# Fitting a minibinder to Immunity protein 8

The surface our binder covers lies near the C-terminal end of Immunity protein 8 from Nitrobacteraceae. It takes in two helices and the loop and strand between them, a mix of nonpolar side chains, polar groups and exposed backbone.

Target sequence: MKAKVYEGQRTIDGVAVTVDGRTLSTYEEIEQFARTGFEWSYEGEAPRQLAFALLFDHCGDKEIARALSEPFMRSIVANFDNDWALDSNDLDVTITALTNH

Starting minibinder, 94 residues: MKTKKEKIDILIQRAKEIAELARKTELQAELAEVYLKIFVIVLKNMGDDVLDEKIKIIEEVAKKAKEAKTIESEEFTKFMKKQFGIDFSDVFAN

Folding the sequences together gives this model.
């Protein structure tokens, strides 16, 4: 029941993604979709890696995170502006909707 | 000049109006509420210039649907998926 805040920023030095101010892991050791790290604002392997990482960090379930990574990418990550934020409630709402089809 | 919140409110209102006109089958209110919450999350993280573009597009669809007093649920579903990546098809049960 920990409320977490996920944030992404596009900086001159590249992208930064944090969870409560700490760097968010790509979790590519759990499931790898991209070799190039995180991206957003389009559909692709790097945005899918971000979708997976957000879902997995939130719920801790590899199978749920894998299964929902594509629709989460299409609906959420692909629409992100340069700077974005999601909290745990946003992830709960999205998982509920995407699980119910 | 509209604020980001005002732009989001416009998009939510127009989507609701179009969905109400898309009553080919029984609207499942519980699913609609969940999908509208996702819509808010999507809109909150869009850029202002993208919101301006989406407002223009959704207002044209809303105008056509209001003038025709109807729209096919499949047309609304395709619109939402194309423009926002959100699949509303479950909202319109058989």
């Amino acid at each position: 029941m920990k409320a977490k805040v996920y944030e992404g920023q596009r900086t001159i030095d590249g992208v930064a993604v944090t969870v409560d101010g700490r760097t968010l892991s790509t979790y590519e050791e759990i499931e790898q979709f991209a070799r190039t790290g995180f991206e957003w604002s389009y559909e692709g392997e790097a945005p899918r890696q971000l979708a997976f990482a957000l879902l997995f960090d939130h719920c801790g379930d590899k199978e749920i995170a894998r299964a929902l990574s594509e629709p989460f990418m299409r609906s959420i990550v692909a629409n992100f502006d340069n700077d974005w934020a999601l909290d745990s409630n946003d992830l709960d709402v999205t998982i509920t909707a995407l699980t119910n089809h | 000049m509209k604020t980001k919140k005002e732009k989001i409110d416009i998009l939510i209102q127009r989507a609701k109006e179009i969905a109400e006109l898309a009553r080919k089958t029984e609207l499942q209110a519980e699913l609609a509420e969940v999908y509208l919450k996702i819509f808010v999350i999507v809109l909150k993280n869009m850029g202002d210039d993208v919101l301006d573009e989406k407002i223009k597009i959704i207002e044209e669809v809303a105008k056509k649907a209001k003038e025709a007093k109807t729209i096919e649920s499949e047309e609304f579903t395709k619109f939402m998926k194309k423009q926002f990546g959100i699949d509303f098809s479950d909202v319109f049960a058989n």

Every structure and binding outcome here is computed by a prediction model rather than measured. We compare each mutant with the reference, meaning the best design so far, and keep its substitutions only if it does better. Substitutions are always in the binder. Take care with D90, because each chain has one.

## The edges of the interface and the second helix

Binder Y35, in the second helix, grazes target A97 and H101, while binder D90, in the fifth, rests against that histidine. Does Y35V/D90T make the binder less effective?

Yes, far less, by prediction. The model cannot place the mutant with confidence, so no contacts tell us which substitution is responsible.

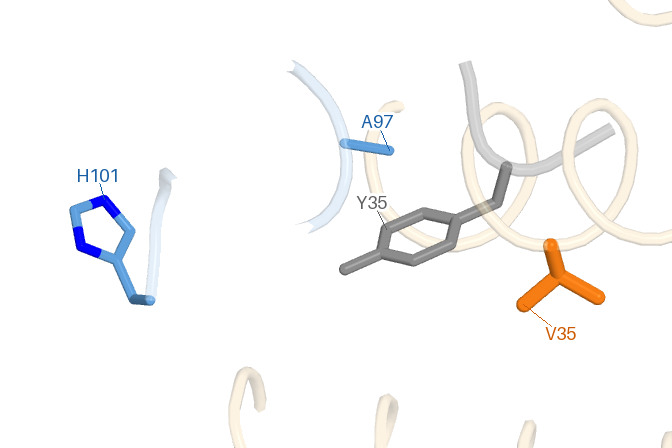
Y35V near target A97 and H101, with the old side chain gray, the new one orange and target residues blue. In every panel, a dashed line is a polar contact in that particular model; the text follows the consensus of the predictions, so the two can differ.

Binder M46, in the loop after the second helix, lies against target N79. Would you rate M46N positive, negative or null for affinity?

Negative, the model predicts. Asparagine hardly reaches target N79, and although binder I41 picks up target I76, binder I38 loses target T94. Methionine's longer, flexible chain probably spans the gap better.

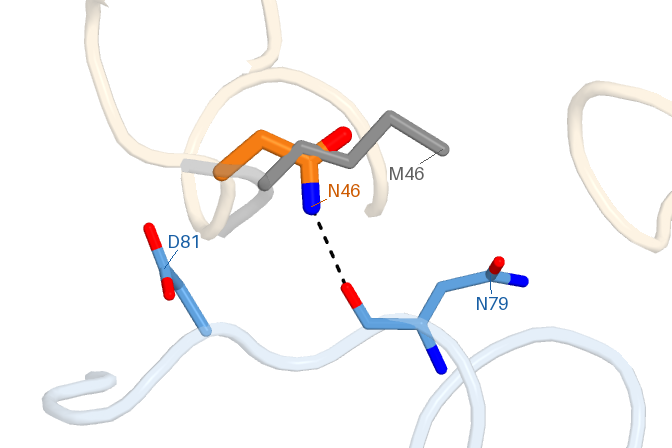
M46N beside target N79 and D81.

Binder I41, in the second helix, meets target D90 and V93. The binder's loop residue I86 brushes target S75, and its D90 touches target H101. What verdict would you give I41L/I86K/D90P?

Unfavourable: predicted binding falls steeply, and no reliable complex emerges. Proline may disturb the fifth helix, but the new charge or leucine's different branching could also be to blame.

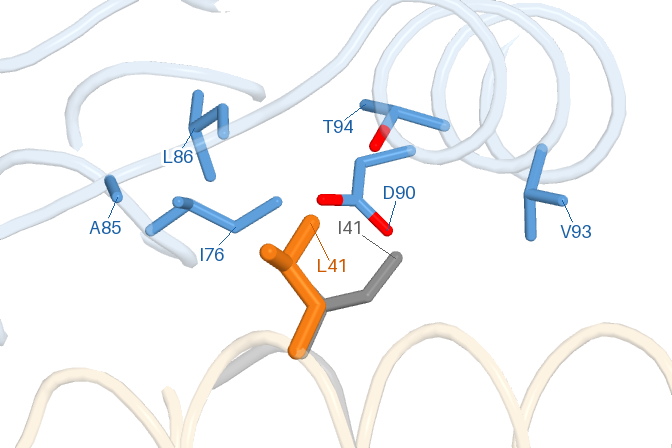
I41L among target I76, L86, D90 and V93.

Binder K4, in the first helix, has no lasting contact with the target, and binder D90 leans on target H101. What does K4L/D90R do to binding?

It weakens it, in the model. Arginine still lies against target H101, and binder I41 adds target I76, so the contacts do not explain the decline.

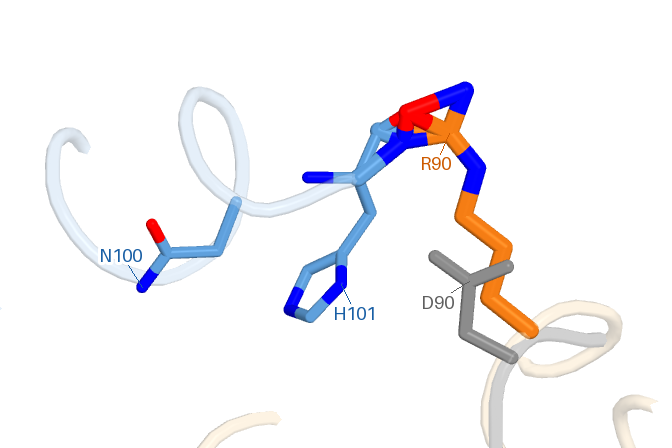
D90R beside target N100 and H101.

Binder I38, in the second helix, sits against T94 and A97 of the target's last helix. Gain, loss or no change from I38Y?

A predicted gain, and this mutant becomes the reference. Tyrosine keeps those partners, reaches target S75, I76 and L98, and hydrogen bonds to S75. Binder I41 gains target I76, while binder V42 trades target N79 for S75 and I76. The ring seems long enough to bridge both target helices, with a hydroxyl suited to the polar serine.

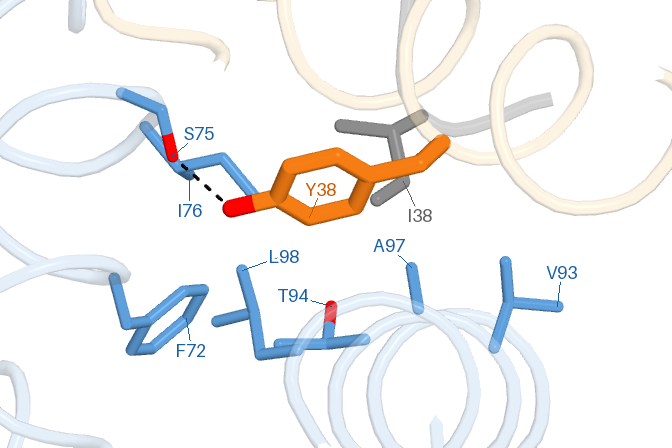
I38Y among target S75, I76, T94, A97 and L98.

## The central patch and neighbouring loops

Binder Y38 now spans those helices, and binder I41 contacts target I76, D90 and V93. I10, in the binder's first helix, has no steady target partner. Can you tell whether I10L/Y38L/I41K affects binding?

It seems to: predicted binding weakens drastically, with no trustworthy placement. Leucine lacks tyrosine's reach and hydroxyl, and lysine brings charge to a largely nonpolar patch. Either could matter.

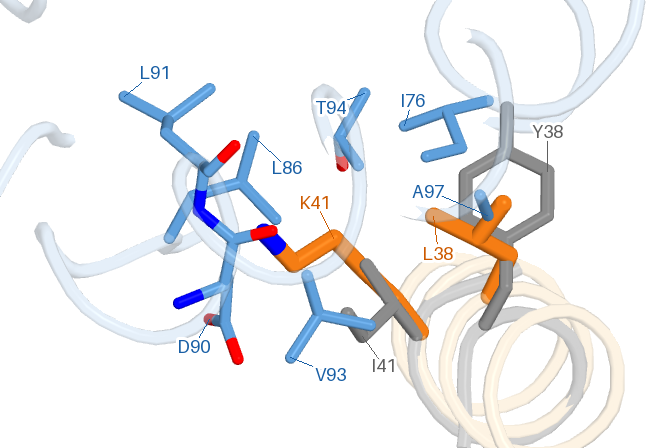
Y38L/I41K laid onto the earlier design's pose, near target I76, D90, V93, T94 and A97.

Binder N45, just past the second helix, nestles against target F80 and W84. It hydrogen bonds to the backbone of target A85 and pairs backbone to backbone with target D81. Binder I41 occupies its patch, and binder D90 skims target N100 and H101. Does I41Y/N45I/D90S render the binder less effective?

Yes, much less in the prediction, which settles on no convincing complex. Isoleucine's side chain cannot hydrogen bond, and tyrosine may crowd position 41, though we cannot separate the effects.

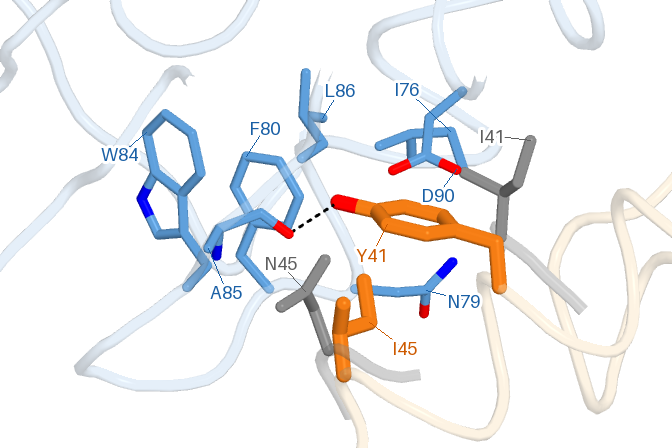
N45I and I41Y near target I76, F80, W84, A85 and D90.

Binder G85, in the loop after the fourth helix, only just meets target R74 and S75. Is G85N positive, negative or null for affinity?

Most likely null, as computed, so glycine stays. Asparagine settles against both residues and hydrogen bonds to the backbone of target R74. Perhaps that only repays the cost of shedding water and giving up glycine's backbone freedom.

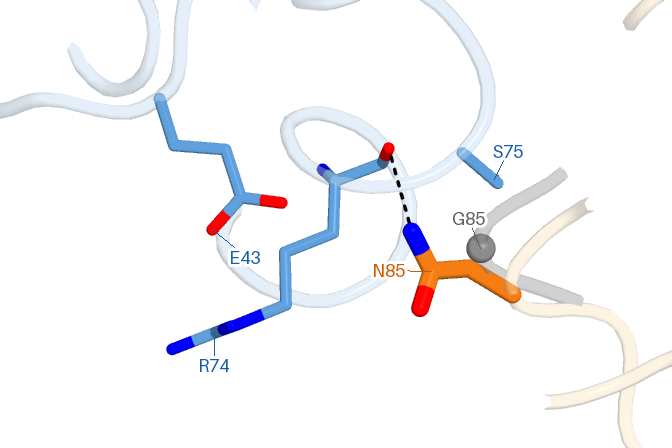
G85N near target E43, R74 and S75.

Binder I41 touches target I76 and V93 as well as the acidic target D90. What is your verdict on I41E?

Unfavourable: modelled binding drops sharply, and the binder's position becomes uncertain. A carboxylate is probably costly to bury among nonpolar groups, especially beside another negative charge.

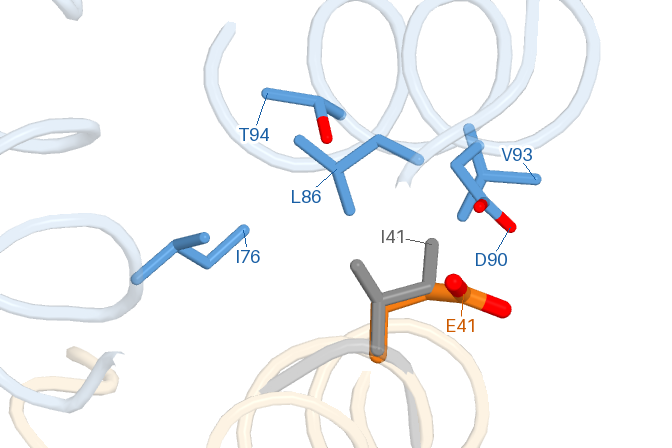
I41E laid onto the earlier design's pose, near target I76, D90 and V93.

Take the same binder isoleucine, against target I76, D90 and V93, and give it a positive charge. What does I41K do to binding?

It greatly weakens predicted binding, again without a dependable complex. Lysine might in principle pair with target D90, but both charges fail here, which suggests that the site needs nonpolar packing.

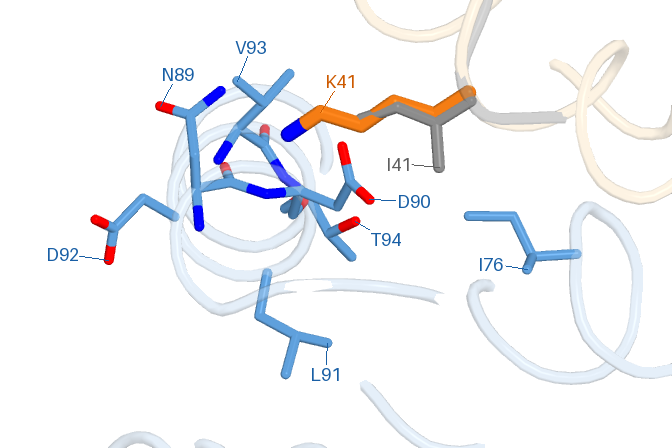
I41K laid onto the earlier design's pose, near target I76, D90, D92 and V93.

Binder N45 lies against target F80 and W84 and bonds to the nearby backbone, whereas Q83, in the binder's fourth helix, makes no regular target contact. Gain, loss or no change from N45K/Q83L?

A large predicted loss, with no clear binding arrangement. Long, charged lysine probably cannot reproduce the short amide's fit, although Q83L may contribute.

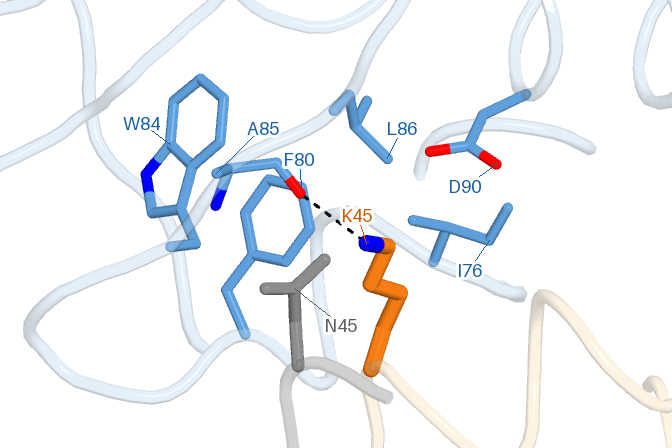
N45K near target F80, W84, A85 and D90.

Binder I41 still contacts target I76, D90 and V93, while A93, in the binder's fifth helix, has no consistent target partner. Would you say I41V/A93L affects binding?

It seems to: predicted binding improves, and both substitutions enter the reference. Valine keeps target I76 and D90 but releases V93. Binder K44 now presses against its salt-bridge partner, target D90, and binder L93 finds no steady contact. A smaller nonpolar residue may let the helix seat better, but A93L could share the credit.

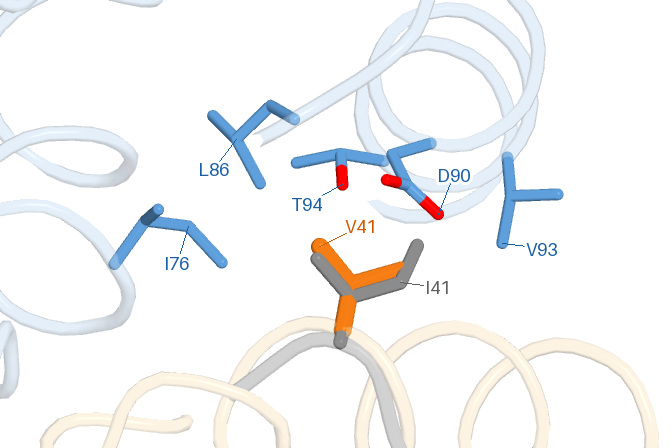
I41V among target I76, L86, D90 and V93.

Binder V41 rests on target I76 and D90, and the binder's loop residue G47 grazes target D81. Does V41I/G47S make the binder less effective?

Yes, less effective, according to the model. Isoleucine regains target V93 and serine lies against target D81, but binder K44 loses its packing with target D90, and binder F84 its backbone hydrogen bond to target N79. This fits a preference for valine without isolating it.

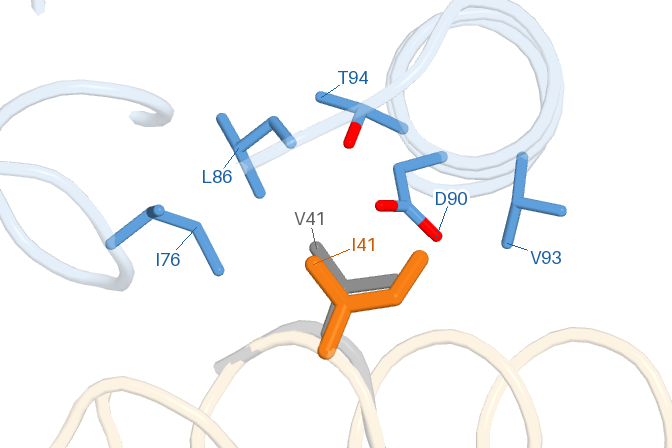
V41I among target I76, L86, D90 and V93.

Binder Y38 bridges the target helices, binder V41 meets target I76 and D90, and binder N45 holds the target's loop and strand. How would you rate Y38T/V41K/N45K: positive, negative or null?

Strongly negative for predicted affinity, with no credible placement. Lysine at 41 has already failed alone, and removing the ring and the amide plausibly adds to the damage.

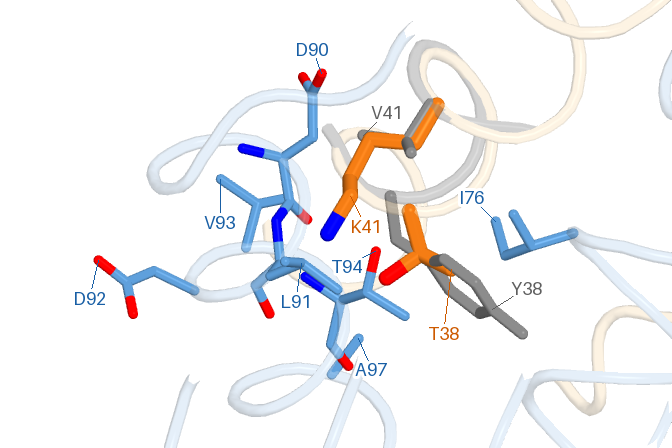
Y38T/V41K laid onto the earlier design's pose, near target I76, D90, T94 and A97.

## Around target S75 and the target's last helix

Binder G85 lightly touches target R74 and S75. What verdict does G85L deserve?

Unfavourable: computed binding goes down. Leucine makes fuller contact with both, but binder Y38 and V42 stop packing against target S75, and binder Y35 loses a hydrogen bond to the backbone of target A97. Asparagine is tolerated here, so the trouble may be nonpolar bulk that unsettles its neighbours without offering a hydrogen bond.

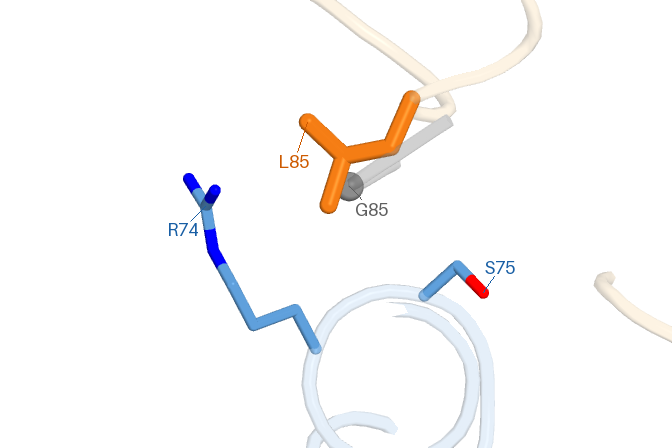
G85L beside target R74 and S75.

V34, in the binder's second helix, covers target A97. Binder N45 engages target F80, W84 and the nearby backbone, and binder I86 brushes target S75. What does V34K/N45H/I86A do to binding?

It weakens it severely in the prediction, leaving the complex ill defined. Histidine may not match asparagine's bonding geometry, though a charge at 34 or lost bulk at 86 could also be responsible.

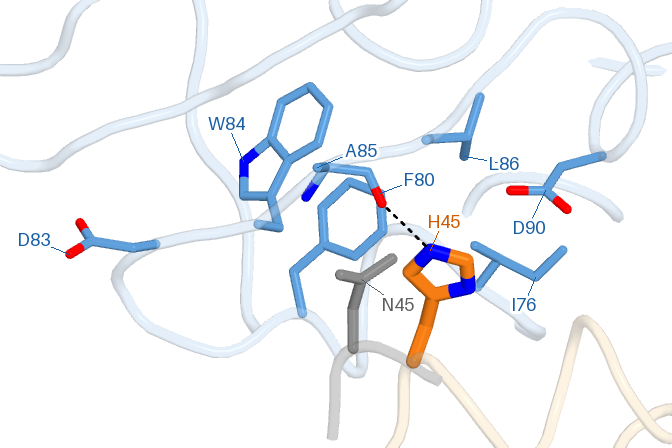
N45H near target F80, D83, W84 and A85.

Binder Y38 hydrogen bonds to target S75 and touches both target helices, while binder K44, at the end of the second helix, forms a salt bridge with target D90. Gain, loss or no change from Y38I/K44R?

A heavy loss, as modelled. Isoleucine retains target I76, T94 and A97 but gives up S75 and L98, and binder V42 slips back to target N79. Arginine preserves the salt bridge and bonds to the backbone of target A85. Given the earlier gain from I38Y alone, losing tyrosine probably explains at least part of this.

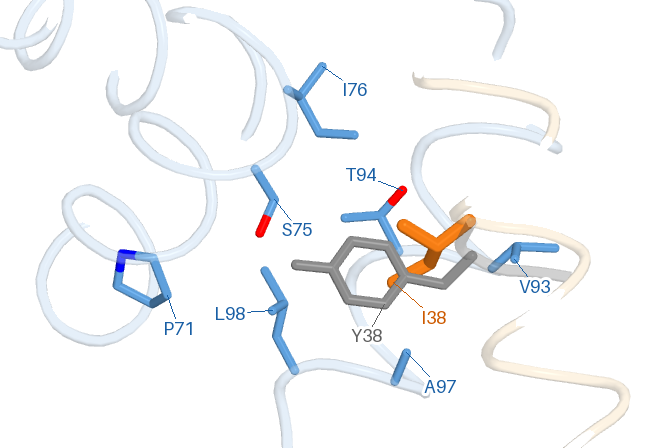
Y38I among target S75, I76, T94, A97 and L98.

Binder F84, in the fourth helix, hydrogen bonds through its backbone to target N79. Do you think F84I affects binding?

It seems to: predicted binding is far weaker. That bond disappears, and isoleucine only skims target S75. Binder G85 gains a backbone bond to that serine, but binder Y38 loses its bond there and binder V42 its contact. Although isoleucine has the same backbone atoms, the aromatic ring may be what holds them in position.

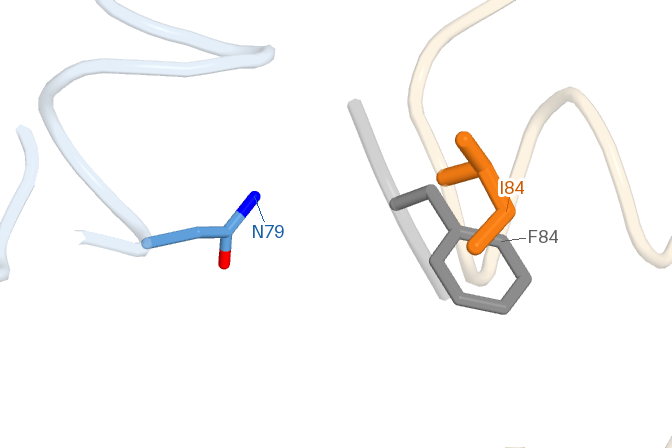
F84I beside target N79.

Binder G47 grazes target D81, the binder's loop residue E72 has no stable target contact, and binder D90 now both touches and hydrogen bonds to target H101. Does G47S/E72S/D90N render the binder less effective?

No, it is predicted to be more effective, and becomes the reference. Binder S47 merely brushes target D81, binder S72 has no steady partner, and binder N90 just reaches target N100. These contacts do not explain the gain. Removing negative charges might help against an acidic target, but no substitution is isolated.

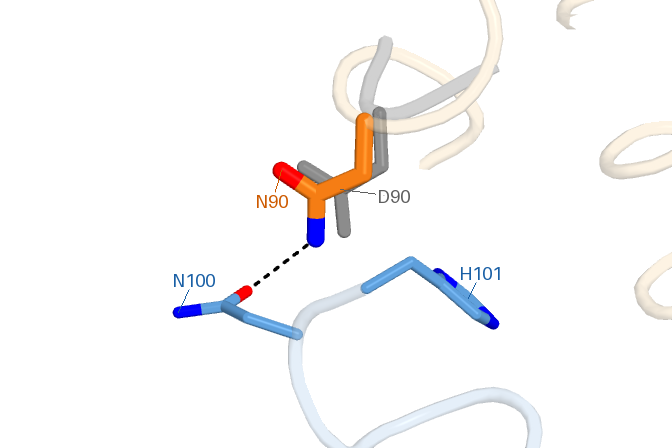
D90N beside target N100 and H101.

## The whole interface

That mutant is the best design overall. It carries I38Y/I41V/G47S/E72S/D90N/A93L and is predicted to bind far better than the start, with a confidently modelled interface.

Final sequence: MKTKKEKIDILIQRAKEIAELARKTELQAELAEVYLKYFVVVLKNMSDDVLDEKIKIIEEVAKKAKEAKTISSEEFTKFMKKQFGIDFSNVFLN

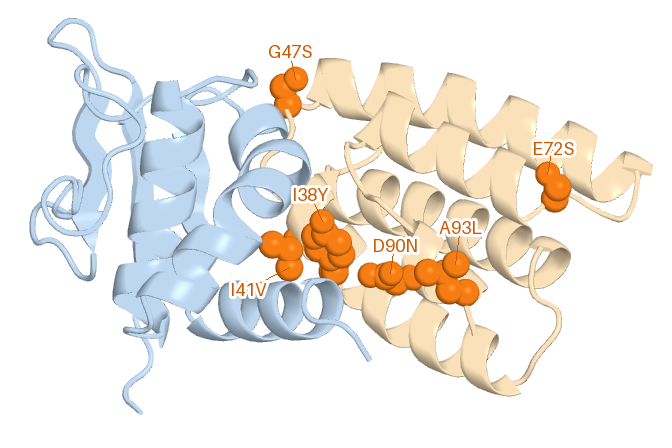
The final complex, with the target pale blue, the binder pale orange and side chains that differ from the start shown as orange spheres.

So what does this target want from a binder? The predictions favour a helix that lays nonpolar side chains across both target helices. The clearest evidence is for tyrosine at binder position 38, which combines broad packing with a hydrogen bond to target S75. Position 41 suits a compact nonpolar residue, probably valine ahead of isoleucine. Binder V34, Y35 and V42 extend the packing, and binder K44 supplies a positive charge for target D90.

Beyond that helix, the predictions favour methionine over asparagine at binder position 46 and phenylalanine over isoleucine at 84, both beside target N79. They also favour keeping binder N45 against the target's loop and strand, although it is only ever replaced alongside other residues.

They argue against either charge at binder position 41, a smaller residue at 38 and leucine at 85. Be wary, too, of adding a contact at the edge when it costs the packing and hydrogen bonds at the centre.